An arginine sits at the heart of this site on the acyl carrier protein of Nocardia wallacei, beside a nonpolar helical patch. The starting binder, a nanobody, is modelled with three backbone hydrogen bonds to it from its CDR3 loop. All structures here, and all verdicts on binding, come from computation rather than measurement.

Target sequence: MTTYADEIEYREVVECLTRWCSEVFAASVHDLDDNTVIMDIEGADSVRMLRLLGLVEQHFDVQLMTDELPMARTVGQLAEQVVHVRCR

Starting nanobody: QVQLQESGGGLVQAGGSLRLSCAASGYTISRAIMGWYRQAPGKEREFVAAIFTNGNTYYADSVKGRFTISRDNAKNTVYLQMNSLKPEDTAVYYCAAMPLDDPDELYWGQGTQVTVSS

Modelled complex:
């Protein structure tokens, strides 16, 4: 169930993700938002994707790599997964 | 000096199993994301499996349910259990270490050949 608190957390997660994407992929942060397809970022590869996921799981203390979760394609989808897993 | 040494490769019939090992020296693997990649002749190196510092695992779709990555921090070794092998799994398998505390560092092993005959 989406609440006002979930919407605030979602936006905070998106902000973290865009900063980390900028650092991990050496991309300009002004080109990134929650609609960004992560693997379309210039320089994206599986190693950098794993580094991003490692940062996310460590920072938010979540497990995103399960058989029950679809692989996120966009920054927004990844943020939704973080919020969803933490609210359970 | 960081070194990763793979072992356990070989020739196996389709449907068979192999267990790969990657022993690390000069680096404590509990501080890195450890992964397995593979490269078939004429193809680019592709992701197979990873184990994160918190123990979470991630697999390529083509190997889910058949391969299991694990680590033994006391032996400084990561493993890949490969079951239900198929001819398309034939490749050189490489161990990779991706430190979180030094994000520009990437270490590769020398590779071990896995050949799956039909």

Numbering runs sequentially along each chain, not by an antibody scheme. Substitutions are always in the binder, and three-letter names such as Arg51 denote target residues unless marked otherwise. Each design is made from, and compared with, the best design so far.

## Design 1

In CDR3, methionine 98 packs against Val47 and Leu50, while leucine 100 grazes Arg51 and Gln58. With methionine 98 to serine and leucine 100 to lysine, would the binder hold on more firmly?

No, far less firmly, by prediction. No reliable pose emerges, perhaps because serine leaves nonpolar surface uncovered or lysine repels Arg51.

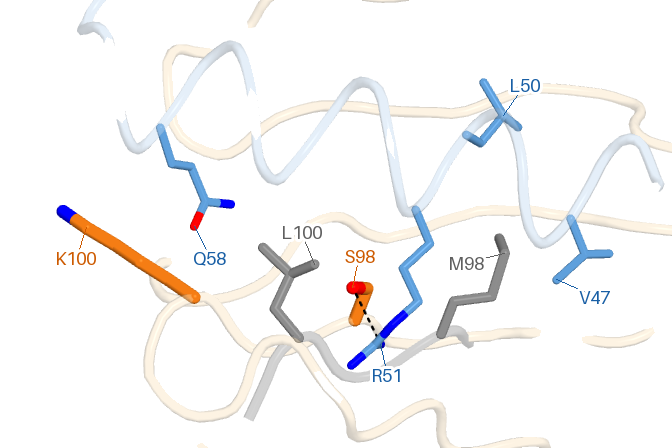
Methionine 98 to serine and leucine 100 to lysine near Val47, Leu50, Arg51 and Gln58, with old side chains gray, new ones orange and target residues blue. Here and below, any dashes link polar atoms that lie close in one sampled model; some don't hold up in repeat predictions, and the text doesn't count them.

## Design 2

Isoleucine 33 in CDR1 brushes Leu50, Arg51 and Gly54; phenylalanine 52 in CDR2 rests on Leu50, Leu53, Gly54 and Glu57. Could isoleucine 33 to tryptophan and phenylalanine 52 to aspartate boost affinity?

No, predicted affinity falls sharply, and the binder's placement becomes uncertain. Tryptophan may crowd the helix, and aspartate would bring negative charge near Glu57.

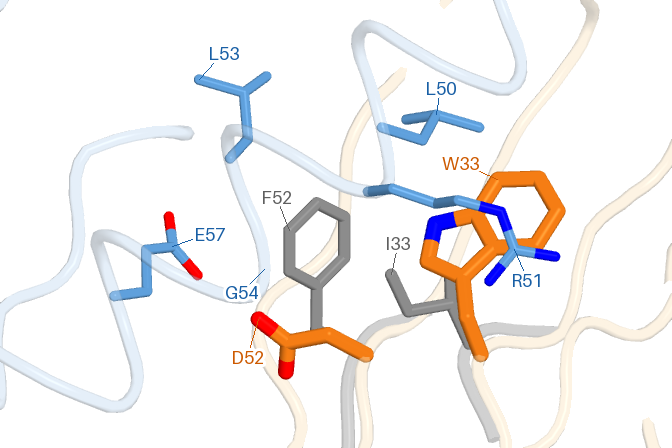
Isoleucine 33 to tryptophan and phenylalanine 52 to aspartate, overlaid on the earlier pose near Leu50, Leu53 and Glu57.

## Design 3

Asparagine 56 in CDR2 hydrogen-bonds to Glu57 and touches Gln63; methionine 98 covers Val47 and Leu50. Is the interaction likely to be reinforced by asparagine 56 to serine and methionine 98 to tyrosine?

No, it is predicted to be badly undermined, with no dependable pose. Serine may be too short, or tyrosine too bulky.

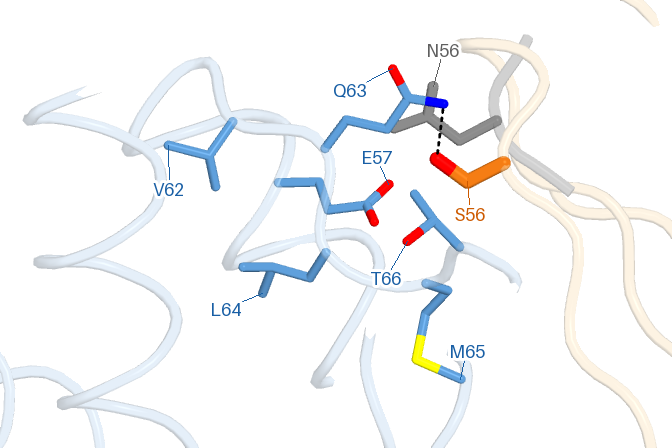
Asparagine 56 to serine near Glu57 and Gln63.

## Design 4

Proline 103 in CDR3 hydrogen-bonds to Arg51 through its backbone. Would proline 103 to leucine give a firmer hold?

Yes, the modelled hold is firmer, and leucine is carried forward. It trades that bond for packing on Glu23 and Leu55. The binder's Leu100 also reaches Leu55, and its Lys64 forms a salt bridge with Asp67. Covering Leu55 probably helps.

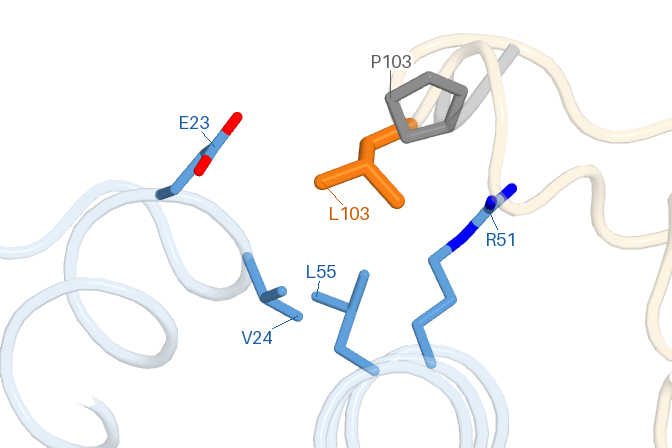
Proline 103 to leucine near Glu23, Arg51 and Leu55.

## Design 5

Asparagine 54 in CDR2 only skims Glu57 and Val62. Could asparagine 54 to threonine boost binding?

Yes, binding is expected to rise, and threonine stays. It packs against Glu57 and Gln58, where its compact, branched shape may fit more snugly.

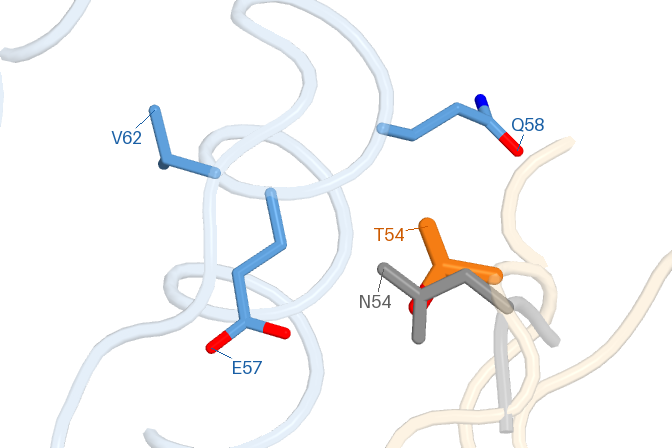
Asparagine 54 to threonine near Glu57, Gln58 and Val62.

## Design 6

Isoleucine 33 now leans on Leu50, and the backbone of proline 99 in CDR3 bonds to Arg51. Are isoleucine 33 to aspartate and proline 99 to tyrosine likely to reinforce the interaction?

No, the computed interaction is much weaker, without a trustworthy pose. Charge beside Leu50 could be responsible, as could losing proline's rigidity.

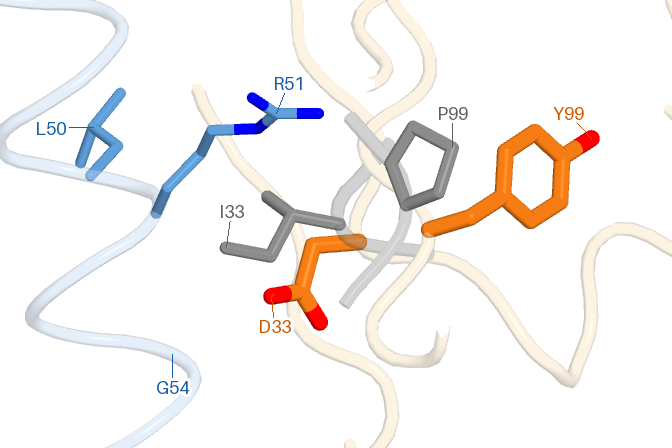
Isoleucine 33 to aspartate and proline 99 to tyrosine near Leu50 and Arg51.

## Design 7

Leucine 103 lies against Leu55. With leucine 103 to threonine, would the binder grip more firmly?

No, the predicted grip loosens. Threonine restores the backbone bond to Arg51 but leaves Leu55, suggesting that nonpolar reach matters more here.

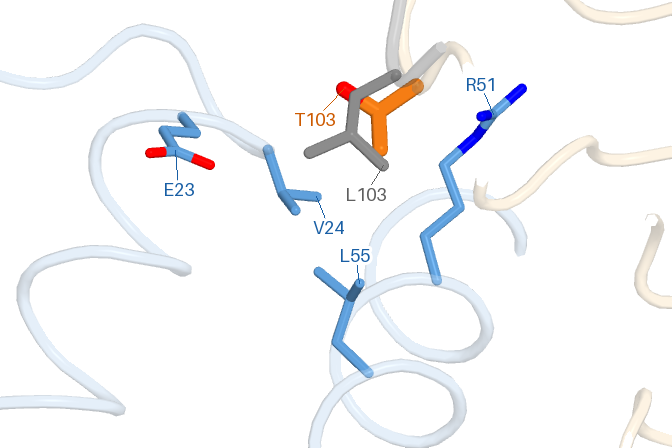
Leucine 103 to threonine near Arg51 and Leu55.

## Design 8

Threonine 54 packs on Glu57 and Gln58, and leucine 103 on Leu55. Could threonine 54 to glycine and leucine 103 to methionine raise affinity?

No, modelled affinity drops. Methionine contacts Arg51 and Leu55, but glycine merely grazes Gln63, and neighboring binder residues lose hydrogen bonds to Glu57 and Gln58. A loosened CDR2 is a plausible, though unisolated, cause.

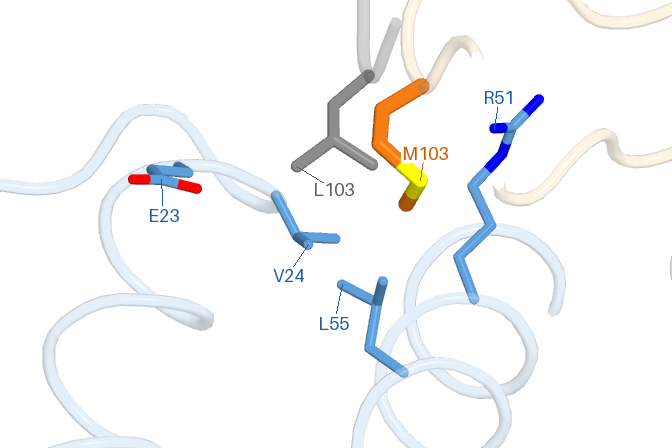
Leucine 103 to methionine near Arg51 and Leu55.

## Design 9

In CDR2, threonine 53 hydrogen-bonds to Gln58, while threonine 57 hardly reaches Gln63. Is the interaction likely to gain from threonine 53 to valine and threonine 57 to aspartate?

No, it is predicted to weaken. Valine only brushes Gln58, and aspartate makes no lasting contact. Losing the hydroxyl at 53 may contribute.

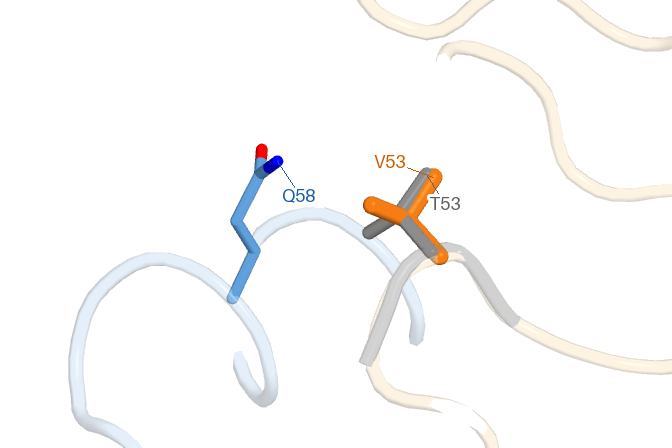
Threonine 53 to valine near Gln58.

## Design 10

Threonine 53 bonds to Gln58, and leucine 106 in CDR3 covers Val47. Would threonine 53 to serine and leucine 106 to aspartate tighten the hold?

No, the computed hold slackens, despite new CDR3 backbone bonds to Arg51. Serine loses the Gln58 bond, so a hydroxyl alone seems insufficient, and aspartate scarcely meets Val47 or Arg51.

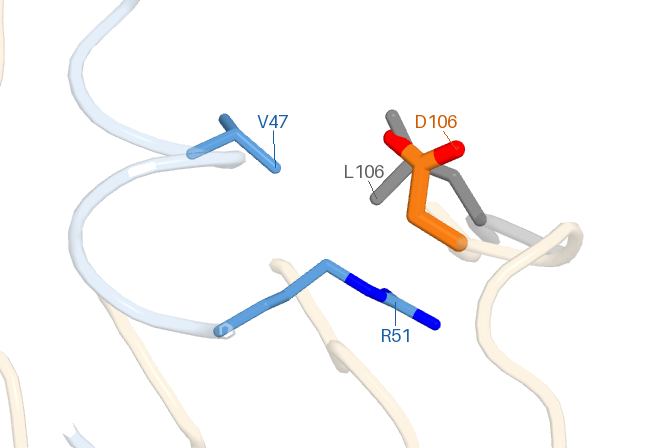
Leucine 106 to aspartate near Val47 and Arg51.

## Design 11

Asparagine 56 bonds to Glu57 and rests on Gln63. Could asparagine 56 to histidine boost binding?

No, predicted binding stays about level, and asparagine remains. Histidine makes both contacts, probably because it too can donate a hydrogen bond.

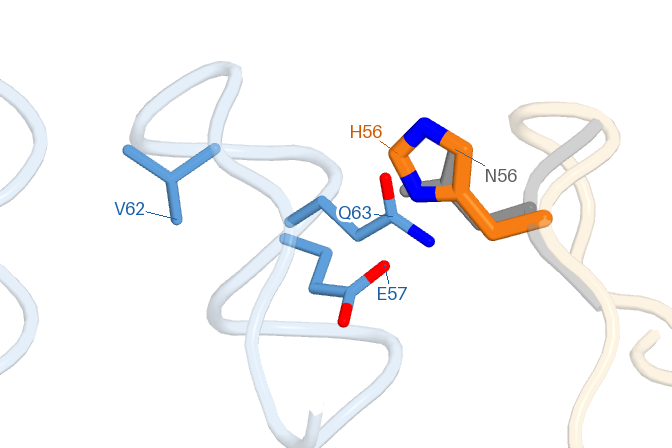
Asparagine 56 to histidine near Glu57 and Gln63.

## Design 12

Isoleucine 33 touches Leu50, and leucine 106 touches Val47. Are isoleucine 33 to valine and leucine 106 to threonine likely to reinforce the interaction?

Yes, the prediction is stronger, and both are kept. Valine lightly touches Leu50 and Gly54, while threonine hydrogen-bonds to Arg51, as does the backbone of the binder's Asp102. Better engagement of the arginine may explain the pair's gain.

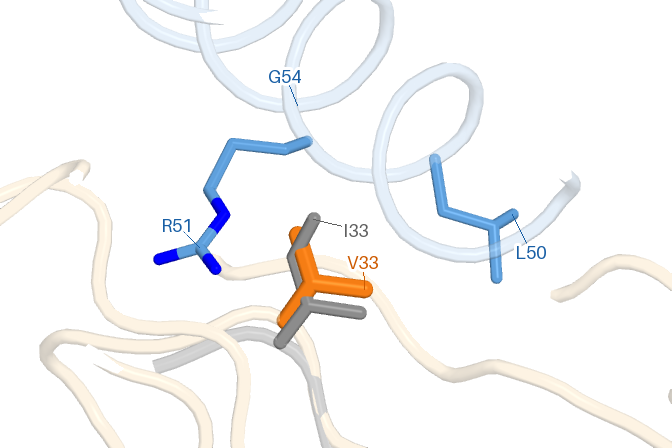
Isoleucine 33 to valine near Leu50, Arg51 and Gly54.

## Design 13

Phenylalanine 52 sits against Leu50, Leu53 and Glu57. With phenylalanine 52 to tyrosine, would the binder hold on more firmly?

No, less firmly in the model. Tyrosine keeps these contacts and adds Met65, so contacts do not explain the loss. Its hydroxyl may be costly to bury.

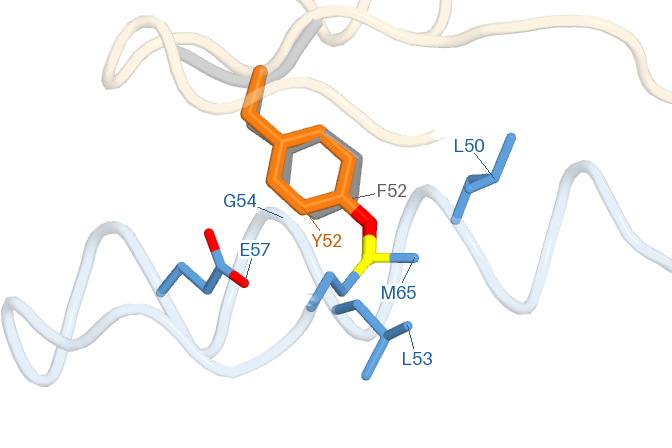
Phenylalanine 52 to tyrosine near Leu50, Leu53, Glu57 and Met65.

## Design 14

Methionine 98 now spans Val47, Leu50 and Arg51. Could methionine 98 to glutamine boost affinity?

No, expected affinity declines. Glutamine bonds to the Val47 backbone but leaves Leu50. The binder's Ala50 also loses Leu50, and its Tyr37 loses hydrogen bonds to Ser46 and Val47. A polar amide apparently disrupts this patch.

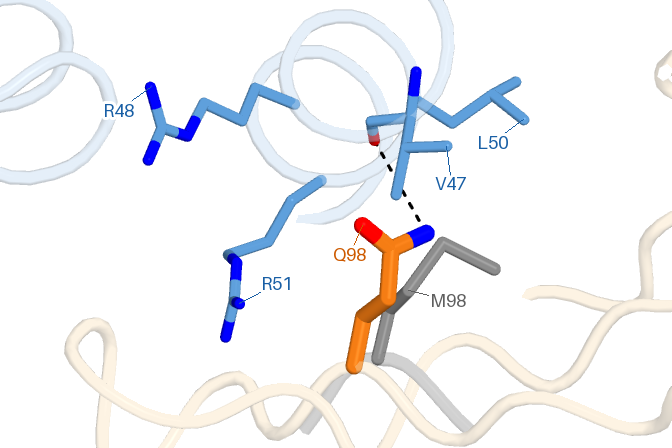
Methionine 98 to glutamine near Val47, Leu50 and Arg51.

## Design 15

Phenylalanine 52 covers Leu50, Leu53 and Glu57; proline 99 bonds to Arg51. Is the interaction likely to be strengthened by phenylalanine 52 to arginine and proline 99 to phenylalanine?

No, it is predicted to suffer greatly, and no convincing pose remains. Arginine may suit the leucines poorly, or CDR3 may need its proline.

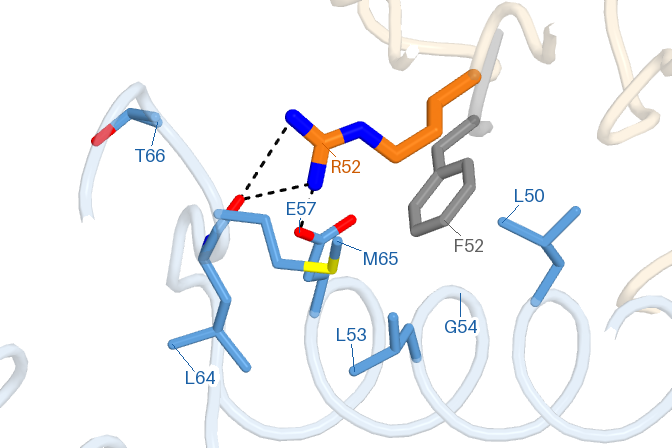
Phenylalanine 52 to arginine near Leu50, Leu53 and Glu57.

## Design 16

Leucine 103 now contacts Glu23, Arg51 and Leu55. Would leucine 103 to phenylalanine give a firmer grip?

No, the computed grip weakens. The ring keeps Glu23 and Leu55, but both it and the binder's Met98 lose their packing on Arg51. Shape seems to matter alongside hydrophobicity.

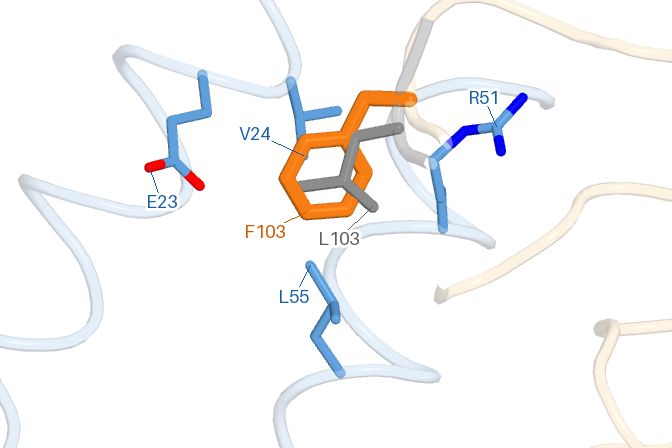
Leucine 103 to phenylalanine near Glu23, Arg51 and Leu55.

## Design 17

Tyrosine 58 in CDR2 rests on Met65, and methionine 98 on Val47, Leu50 and Arg51. Could tyrosine 58 to leucine and methionine 98 to isoleucine boost binding?

Yes, predicted binding rises, and both carry forward. Leucine only grazes Leu50 and Met65, while isoleucine retains all three partners. The binder's Tyr37 gains packing on Leu50, and its Thr54 backbone bonds to Gln63. Either substitution might let the surfaces settle closer.

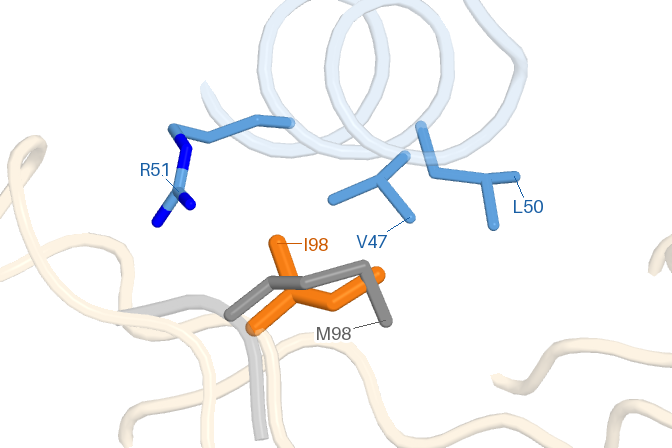
Methionine 98 to isoleucine near Val47, Leu50 and Arg51.

## Design 18

Asparagine 56 bonds to Glu57 and the Leu64 backbone and touches Gln63; proline 99 bonds to Arg51. Are asparagine 56 to tryptophan and proline 99 to glutamate likely to reinforce the interaction?

No, the modelled interaction is far weaker. Glutamate preserves the backbone bond to Arg51. Tryptophan bonds to Gln63 and packs on Met65 and Thr66, but abandons Glu57 and Leu64, which may be costly.

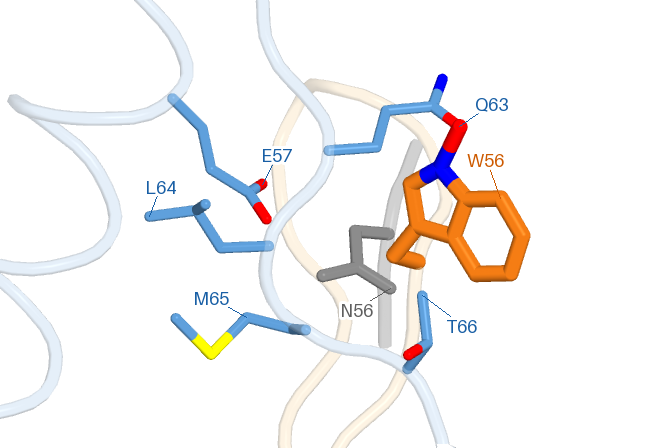
Asparagine 56 to tryptophan near Glu57, Gln63, Leu64 and Met65.

## What the target wants

Design 17 is the best overall, with a confidently modelled interface and far better predicted binding than the start.

Final nanobody: QVQLQESGGGLVQAGGSLRLSCAASGYTISRAVMGWYRQAPGKEREFVAAIFTTGNTLYADSVKGRFTISRDNAKNTVYLQMNSLKPEDTAVYYCAAIPLDDLDETYWGQGTQVTVSS

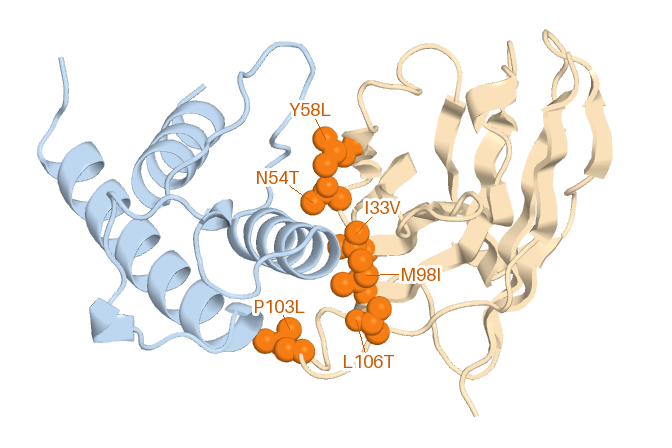
The final complex, with target pale blue, binder pale orange and substituted side chains as orange spheres.

The predictions favor nonpolar cover for Val47, Leu50, Leu53 and Leu55: isoleucine or methionine at binder position 98, phenylalanine at 52, and leucine at 100 and 103, supported by the binder's framework Tyr37, Phe47 and Trp108. They favor hydrogen bonds to Arg51 from the CDR3 backbone at 99 and 105 and from threonine 106. Near Glu57, they favor threonines at 53 and 54 and a modest hydrogen-bond donor, asparagine or histidine, at 56.

They disfavor polar side chains at 52 and 98, and threonine or phenylalanine at 103. Bulk or charge at 33 and replacing proline 99 also look risky, though these were only tested alongside other substitutions.